Mutations in a nanobody directed at a ubiquitin-like domain

A surface that mixes small hydrophobic patches with polar and charged groups poses a chemical problem: a binder has to cover the former without burying the latter unpaired. This site, on a ubiquitin-like domain-containing protein from Saprolegniaceae, spread such a mixture over helices, loops and a strand. Every complex was a predicted structure, and effects on binding were computed from these models rather than measured.

Target sequence: MEKLQLAIPTTRDVPDEESKVDDARRLQEEDIDIVFELPDGSEVQEKFKKGQTIAVLKSYLSMEFDLPMESLKLLHRDTTLIDPYTITDYPDLEALDHVRLRVKQSRK

Starting nanobody: QLQLVESGGGLVQAGGSLRLSCTASGSVFAMGWFRQGPGKEREFVAYIIIGYGIIYYADSVKGRFTISRDNAKNTLYLQMNSLKSEDTAVYYCAAVGLSPHAIAVWGKGTRVTVSS

The two are predicted to dock like this:
Amino acid sequence: MEKLQLAIPTTRDVPDEESKVDDARRLQEEDIDIVFELPDGSEVQEKFKKGQTIAVLKSYLSMEFDLPMESLKLLHRDTTLIDPYTITDYPDLEALDHVRLRVKQSRK
Amino acid sequence: QLQLVESGGGLVQAGGSLRLSCTASGSVFAMGWFRQGPGKEREFVAYIIIGYGIIYYADSVKGRFTISRDNAKNTLYLQMNSLKSEDTAVYYCAAVGLSPHAIAVWGKGTRVTVSS
């Protein structure tokens, strides 16, 4: 039987190349609870992974509330979140367990 | 887990053309290309949200690069024309699957070097 050897945890806190990769993977798998403030003033809360893209968040809103995806903007405070980026790509979101995002719908 | 295999990188002279390919192992919601040049942060290049037909280009490549997809091969292409030395970078394919909890997945990258 190949036993999982007692691997002594390193006390080193300085990240190296492998440690940076492992940390990024862990952060991408972390959950974040998002409260969406919808244009009509209502709210919905849903859980996402921090490695999910803004496009996925908008796709959820589009399907759930029958909103045209191309008309949606997601904002954190005054910053518009851009479809190709993940939640981890935004420093202000990366460390949060919970966040409120405003949903704006552009004119038709 | 969704896997991406990139190809098509290489050495090309300025003004030349190159086509990158990225094949996904499963169904994808969105795919795209990012790049990281020497001493620069990673930047998006081109991105497609497949079900909606929405395509984005970075301003720096608009008019020179074209993204296209072969659905039968589950392959994304990046046609790069009129290449400049500033286009020298490692190009990464990125995708997100159809799962409601899908996270972005990255390829290992393919190097493009544009020489004068």

Numbering ran sequentially along each chain, not by an antibody scheme. All mutations were in the nanobody, and each mutant was compared with the baseline, the best design up to that point.

Y56R replaced a tyrosine at the edge of CDR2 that lay against target D83 and hydrogen-bonded to it. The modelled interaction was essentially unchanged, and tyrosine stayed. Arginine only grazed target E70, suggesting that the bond to D83 was dispensable.

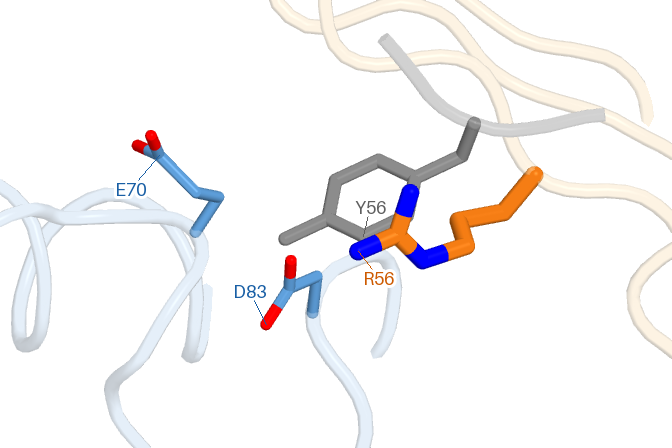
Y56R near target E70 and D83, with the old side chain gray, the new one orange and target residues blue. Dashes in these pictures mark polar contacts in a single prediction; the text follows the consensus of the predictions, so the two can differ.

P100L altered a CDR3 proline whose backbone hydrogen-bonded to target Q52. Predicted binding held level, so the mutation was not kept. Leucine preserved that bond and reached target S59 and M63, but the added packing apparently offered no net benefit.

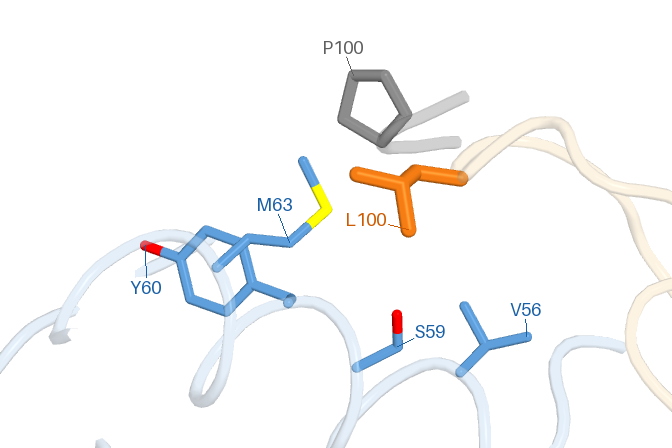
P100L with target V56, S59, Y60 and M63.

V96L enlarged a residue at the start of CDR3 that had lightly brushed target T53 and V56. The modelled interaction got weaker. The mutant could not be placed reliably on the target; leucine may have been a poor fit beside the polar T53.

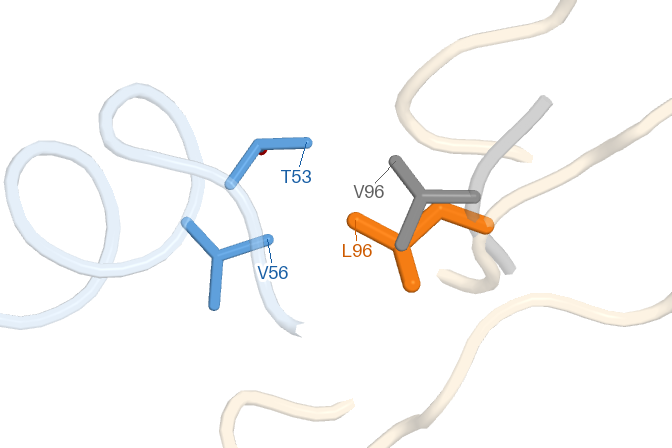
V96L with target T53 and V56.

Y52F, Y56N and I103T were made together. Y52 in CDR2 had rested on target M69, Y56 had bonded to target D83, and I103 in CDR3 had met target Q28 and G51. The result was a predicted loss. No dependable binding geometry emerged, and no single mutation could be blamed.

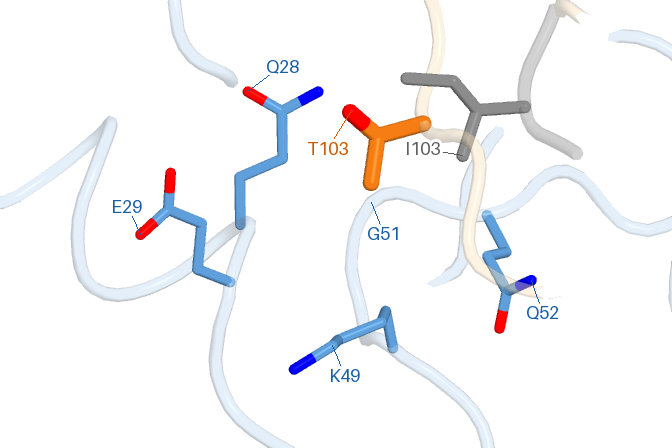
I103T with target Q28, E29, K49 and G51.

H101E, I103K and A104T all fell in CDR3. H101 had skimmed target Q52, I103 had touched target Q28 and G51, and A104 had shared a main-chain hydrogen bond with target G51. Predicted binding weakened. The nanobody's placement was uncertain, leaving the cause unresolved.

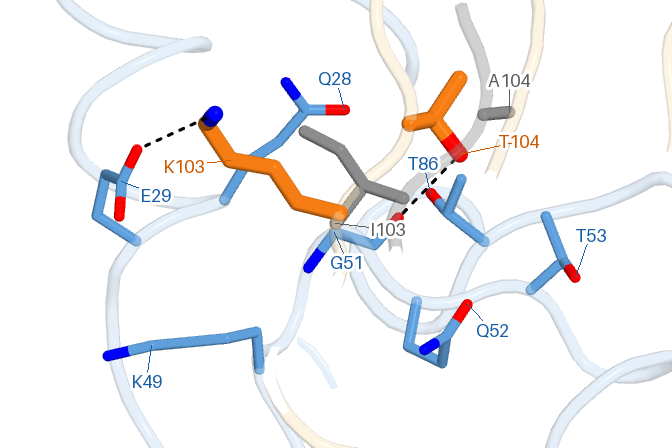
I103K and A104T with target Q28, G51, Q52 and T53.

F29Y, Y52F and Y56F added or removed ring hydroxyls. F29 in CDR1 had covered the target helix at A55, V56 and S59, while Y52 and Y56 had contacted target M69 and D83, respectively. A predicted loss followed, with no trustworthy arrangement of the complex. A hydroxyl might have been unwelcome on that largely nonpolar patch, but F29Y was not tested alone.

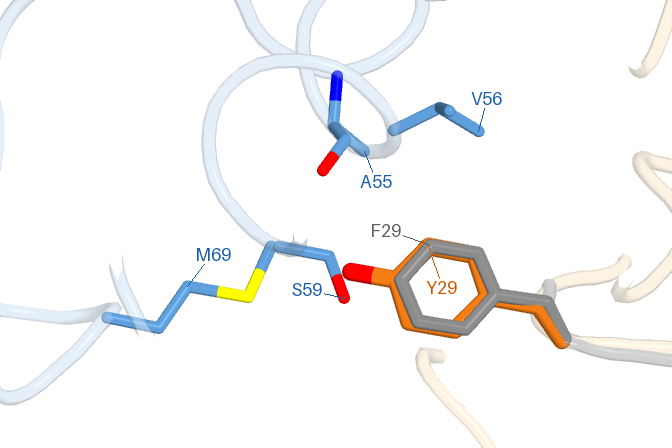
F29Y, laid onto the baseline pose, with target A55, V56, S59 and M69.

A104R put a long, positive side chain on a CDR3 residue that had engaged the target only through its main-chain bond to G51. The modelled interaction got much stronger, and this mutant replaced the starting design as the baseline. Arginine kept that bond, lay along target T53 and T86, hydrogen-bonded to the backbone of target P84 and formed a salt bridge with target D89. Its aliphatic stem probably suited the threonines while delivering the charged tip to oxygen atoms beyond them.

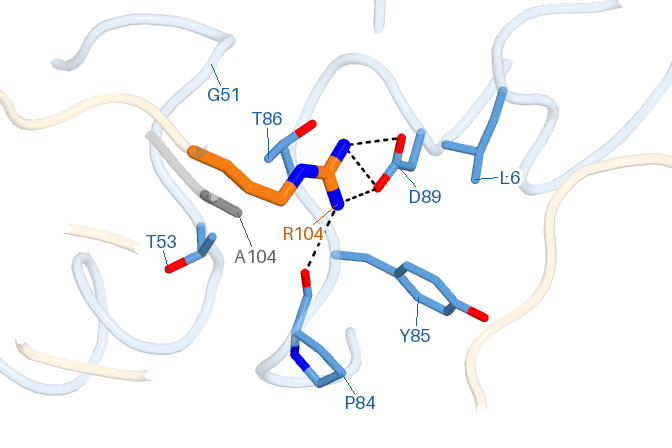
A104R with target G51, T53, P84, T86 and D89.

A102H introduced a ring where a CDR3 alanine had made glancing contact with target Q52. The predicted loss was large. No reliable complex was obtained, possibly because this part of the loop had little room for a bulky side chain.

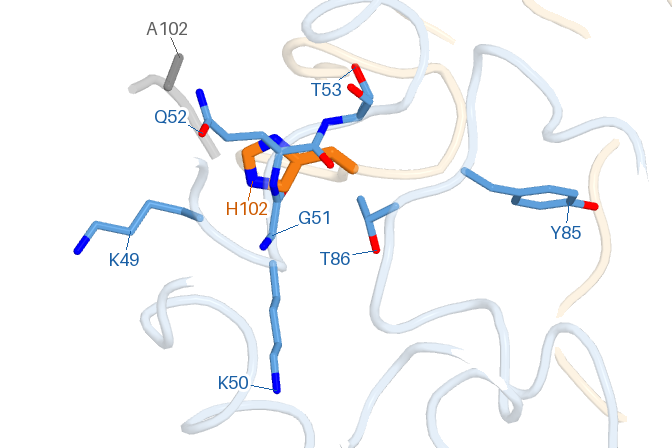
A102H, laid onto the baseline pose, with target K49, G51, Q52 and T53.

L98F, I103G and R104A were combined in CDR3. L98 had lacked a consistent partner, I103 now lay against target Q28, E29, K49 and G51, and R104 reached from target G51 to D89. The modelled interaction became far weaker, and its geometry was unsettled. Undoing A104R likely contributed, although the other mutations may have too.

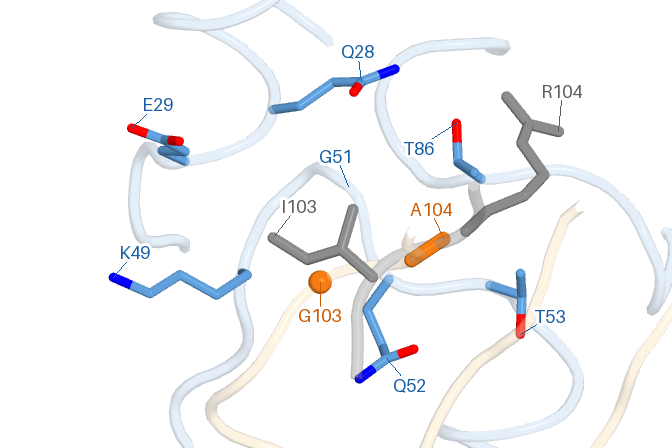
R104A and I103G with target Q28, E29, K49, G51, T53 and T86.

I49V, H101Y and R104L spanned CDR2 and CDR3. I49 had touched target A55 and D83, H101 had grazed target K47 and Q52, and R104 had paired with target D89. This mutant showed a large predicted loss. It could not be positioned with confidence; removal of the arginine was a plausible cause, but was not isolated.

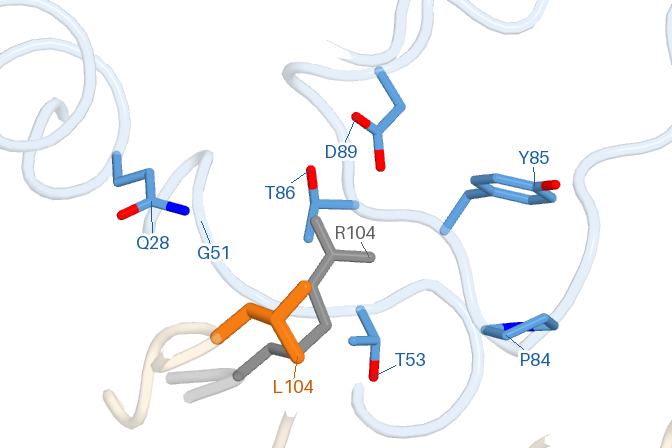
R104L with target T53, P84, T86 and D89.

R104I changed only the arginine, with its contacts to target G51, T53, P84, T86 and D89. Predicted binding fell sharply. Isoleucine retained the G51 bond and the packing against both threonines, but lost the P84 hydrogen bond and the D89 salt bridge. This pointed to the polar tip as the main source of arginine's advantage.

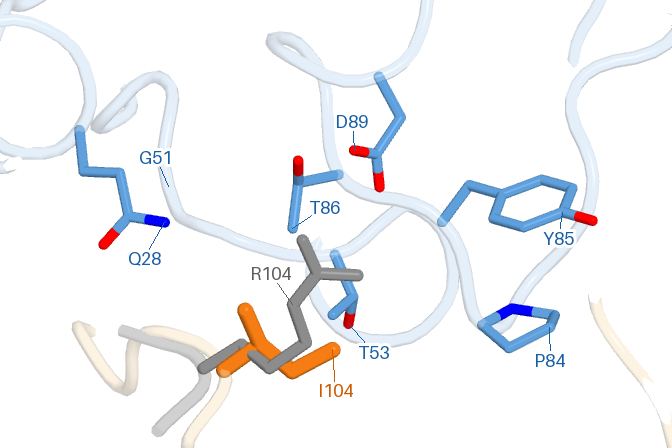
R104I with target G51, T53, P84, T86 and D89.

P100R replaced the CDR3 proline, which had no persistent target contact in this baseline. It brought a predicted gain and was carried forward alongside A104R. The nanobody shifted, and R100 formed a salt bridge with target E46, hydrogen-bonded to the backbone of target K47 and rested on target F48 and Y60, with a backbone hydrogen bond to target Q52. Since leucine had made no difference earlier, polar contacts with the strand probably mattered more than bulk.

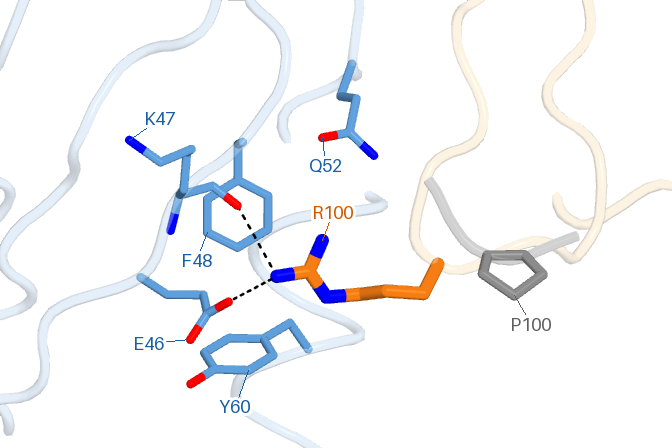
P100R with target E46, K47, F48, Q52 and Y60.

R100W exchanged that arginine, anchored to target E46 and K47, for a large aromatic residue. The modelled interaction weakened, and arginine was retained. Tryptophan kept the bond to target Q52 and touched target Y60 and M63, which apparently did not compensate for leaving the strand.

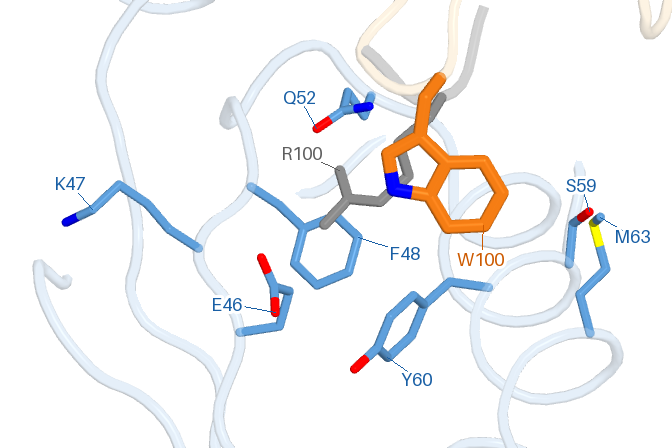
R100W with target E46, K47, Q52, Y60 and M63.

Y47N shortened a residue just before CDR2 that had leaned on target P84. There was no appreciable predicted change, and the baseline stood. Asparagine still touched P84, and neighbouring contacts adjusted: I49 met target A55, V96 moved from target T53 to V56, and R104 hydrogen-bonded to target T86. The aromatic ring therefore seemed unnecessary.

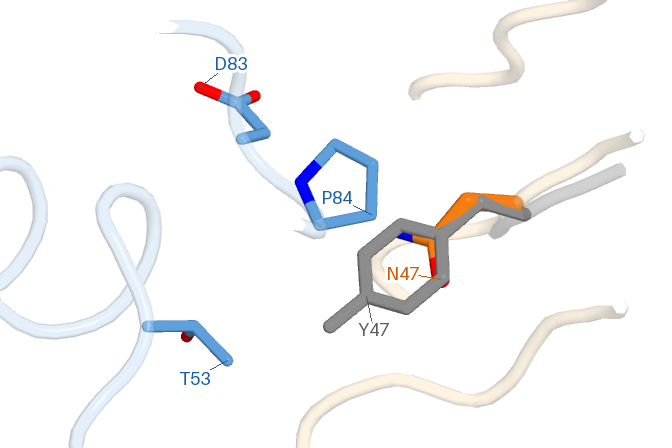
Y47N with target T53, D83 and P84.

V96E, S99G and H101Y came together in CDR3. V96 had sat against target T53, S99 had no regular partner, and H101 had scarcely reached target Q52. The modelled interaction got stronger, and all three entered the baseline. E96 hydrogen-bonded to the side chain and backbone of T53, Y101 lay against target K49, and G99 remained unengaged. Elsewhere, Y52 gained a hydrogen bond to target S59, I49 met target A55, and I103 left target E29. Glutamate plausibly supplied acceptors that valine and leucine lacked, but the gain could be credited only to the set.

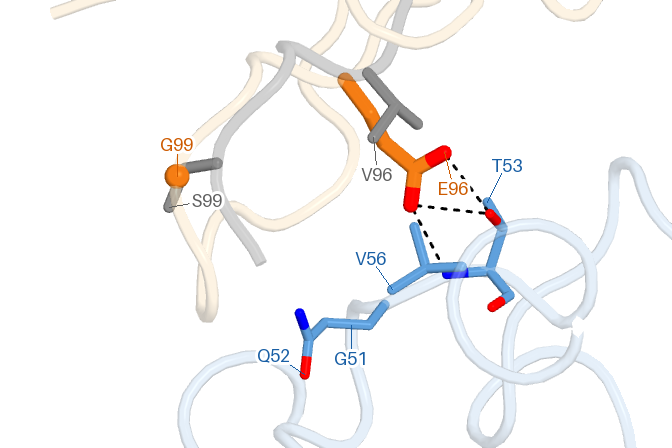
V96E and S99G with target G51, Q52, T53 and V56.

R104Y placed a phenol where arginine had crossed target T53 and T86 to bond with P84 and D89. The outcome was a predicted loss. Tyrosine maintained the packing and the hydrogen bonds to the target backbone at G51 and P84, but could not form the salt bridge. Nearby, Y47 gained contact with target A55, and I49 lost target D83. As with isoleucine, the missing charge was the likely deficit.

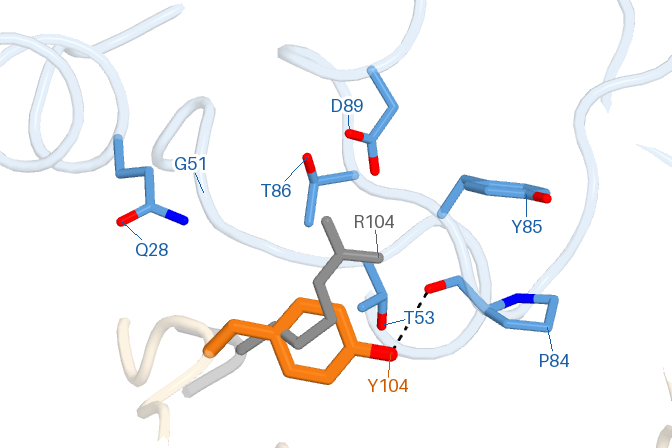
R104Y with target G51, T53, P84, T86 and D89.

The best design overall carried V96E, S99G, P100R, H101Y and A104R. Its interface was confidently modelled and represented a large predicted gain over the start.

Final nanobody: QLQLVESGGGLVQAGGSLRLSCTASGSVFAMGWFRQGPGKEREFVAYIIIGYGIIYYADSVKGRFTISRDNAKNTLYLQMNSLKSEDTAVYYCAAEGLGRYAIRVWGKGTRVTVSS

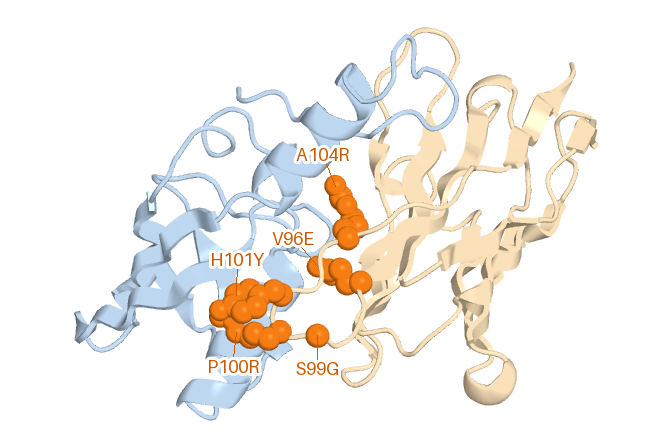
The final complex, with the target pale blue, the nanobody pale orange and side chains that differ from the start as orange spheres.

Against this target, the predictions favored long, positive CDR3 side chains that reached both an acidic residue and the target backbone: above all R104 toward target D89 and P84, and then R100 toward target E46 and K47. They also favored, as a set with G99, the acceptor E96 beside target T53 and the aromatic Y101 against target K49. Hydrophobic residues supplied the surrounding contacts, with F29 on the target helix, F34 and F44 on target P84 and Y85, I49, Y52 and I54 around target M69, and I103 on target K49 and G51, although none was varied alone. Nanobody positions 47 and 56 each tolerated the single mutation tried. The predictions argued against exchanging either arginine for a hydrophobic or aromatic residue, against leucine at position 96, and against replacing the small A102 with histidine.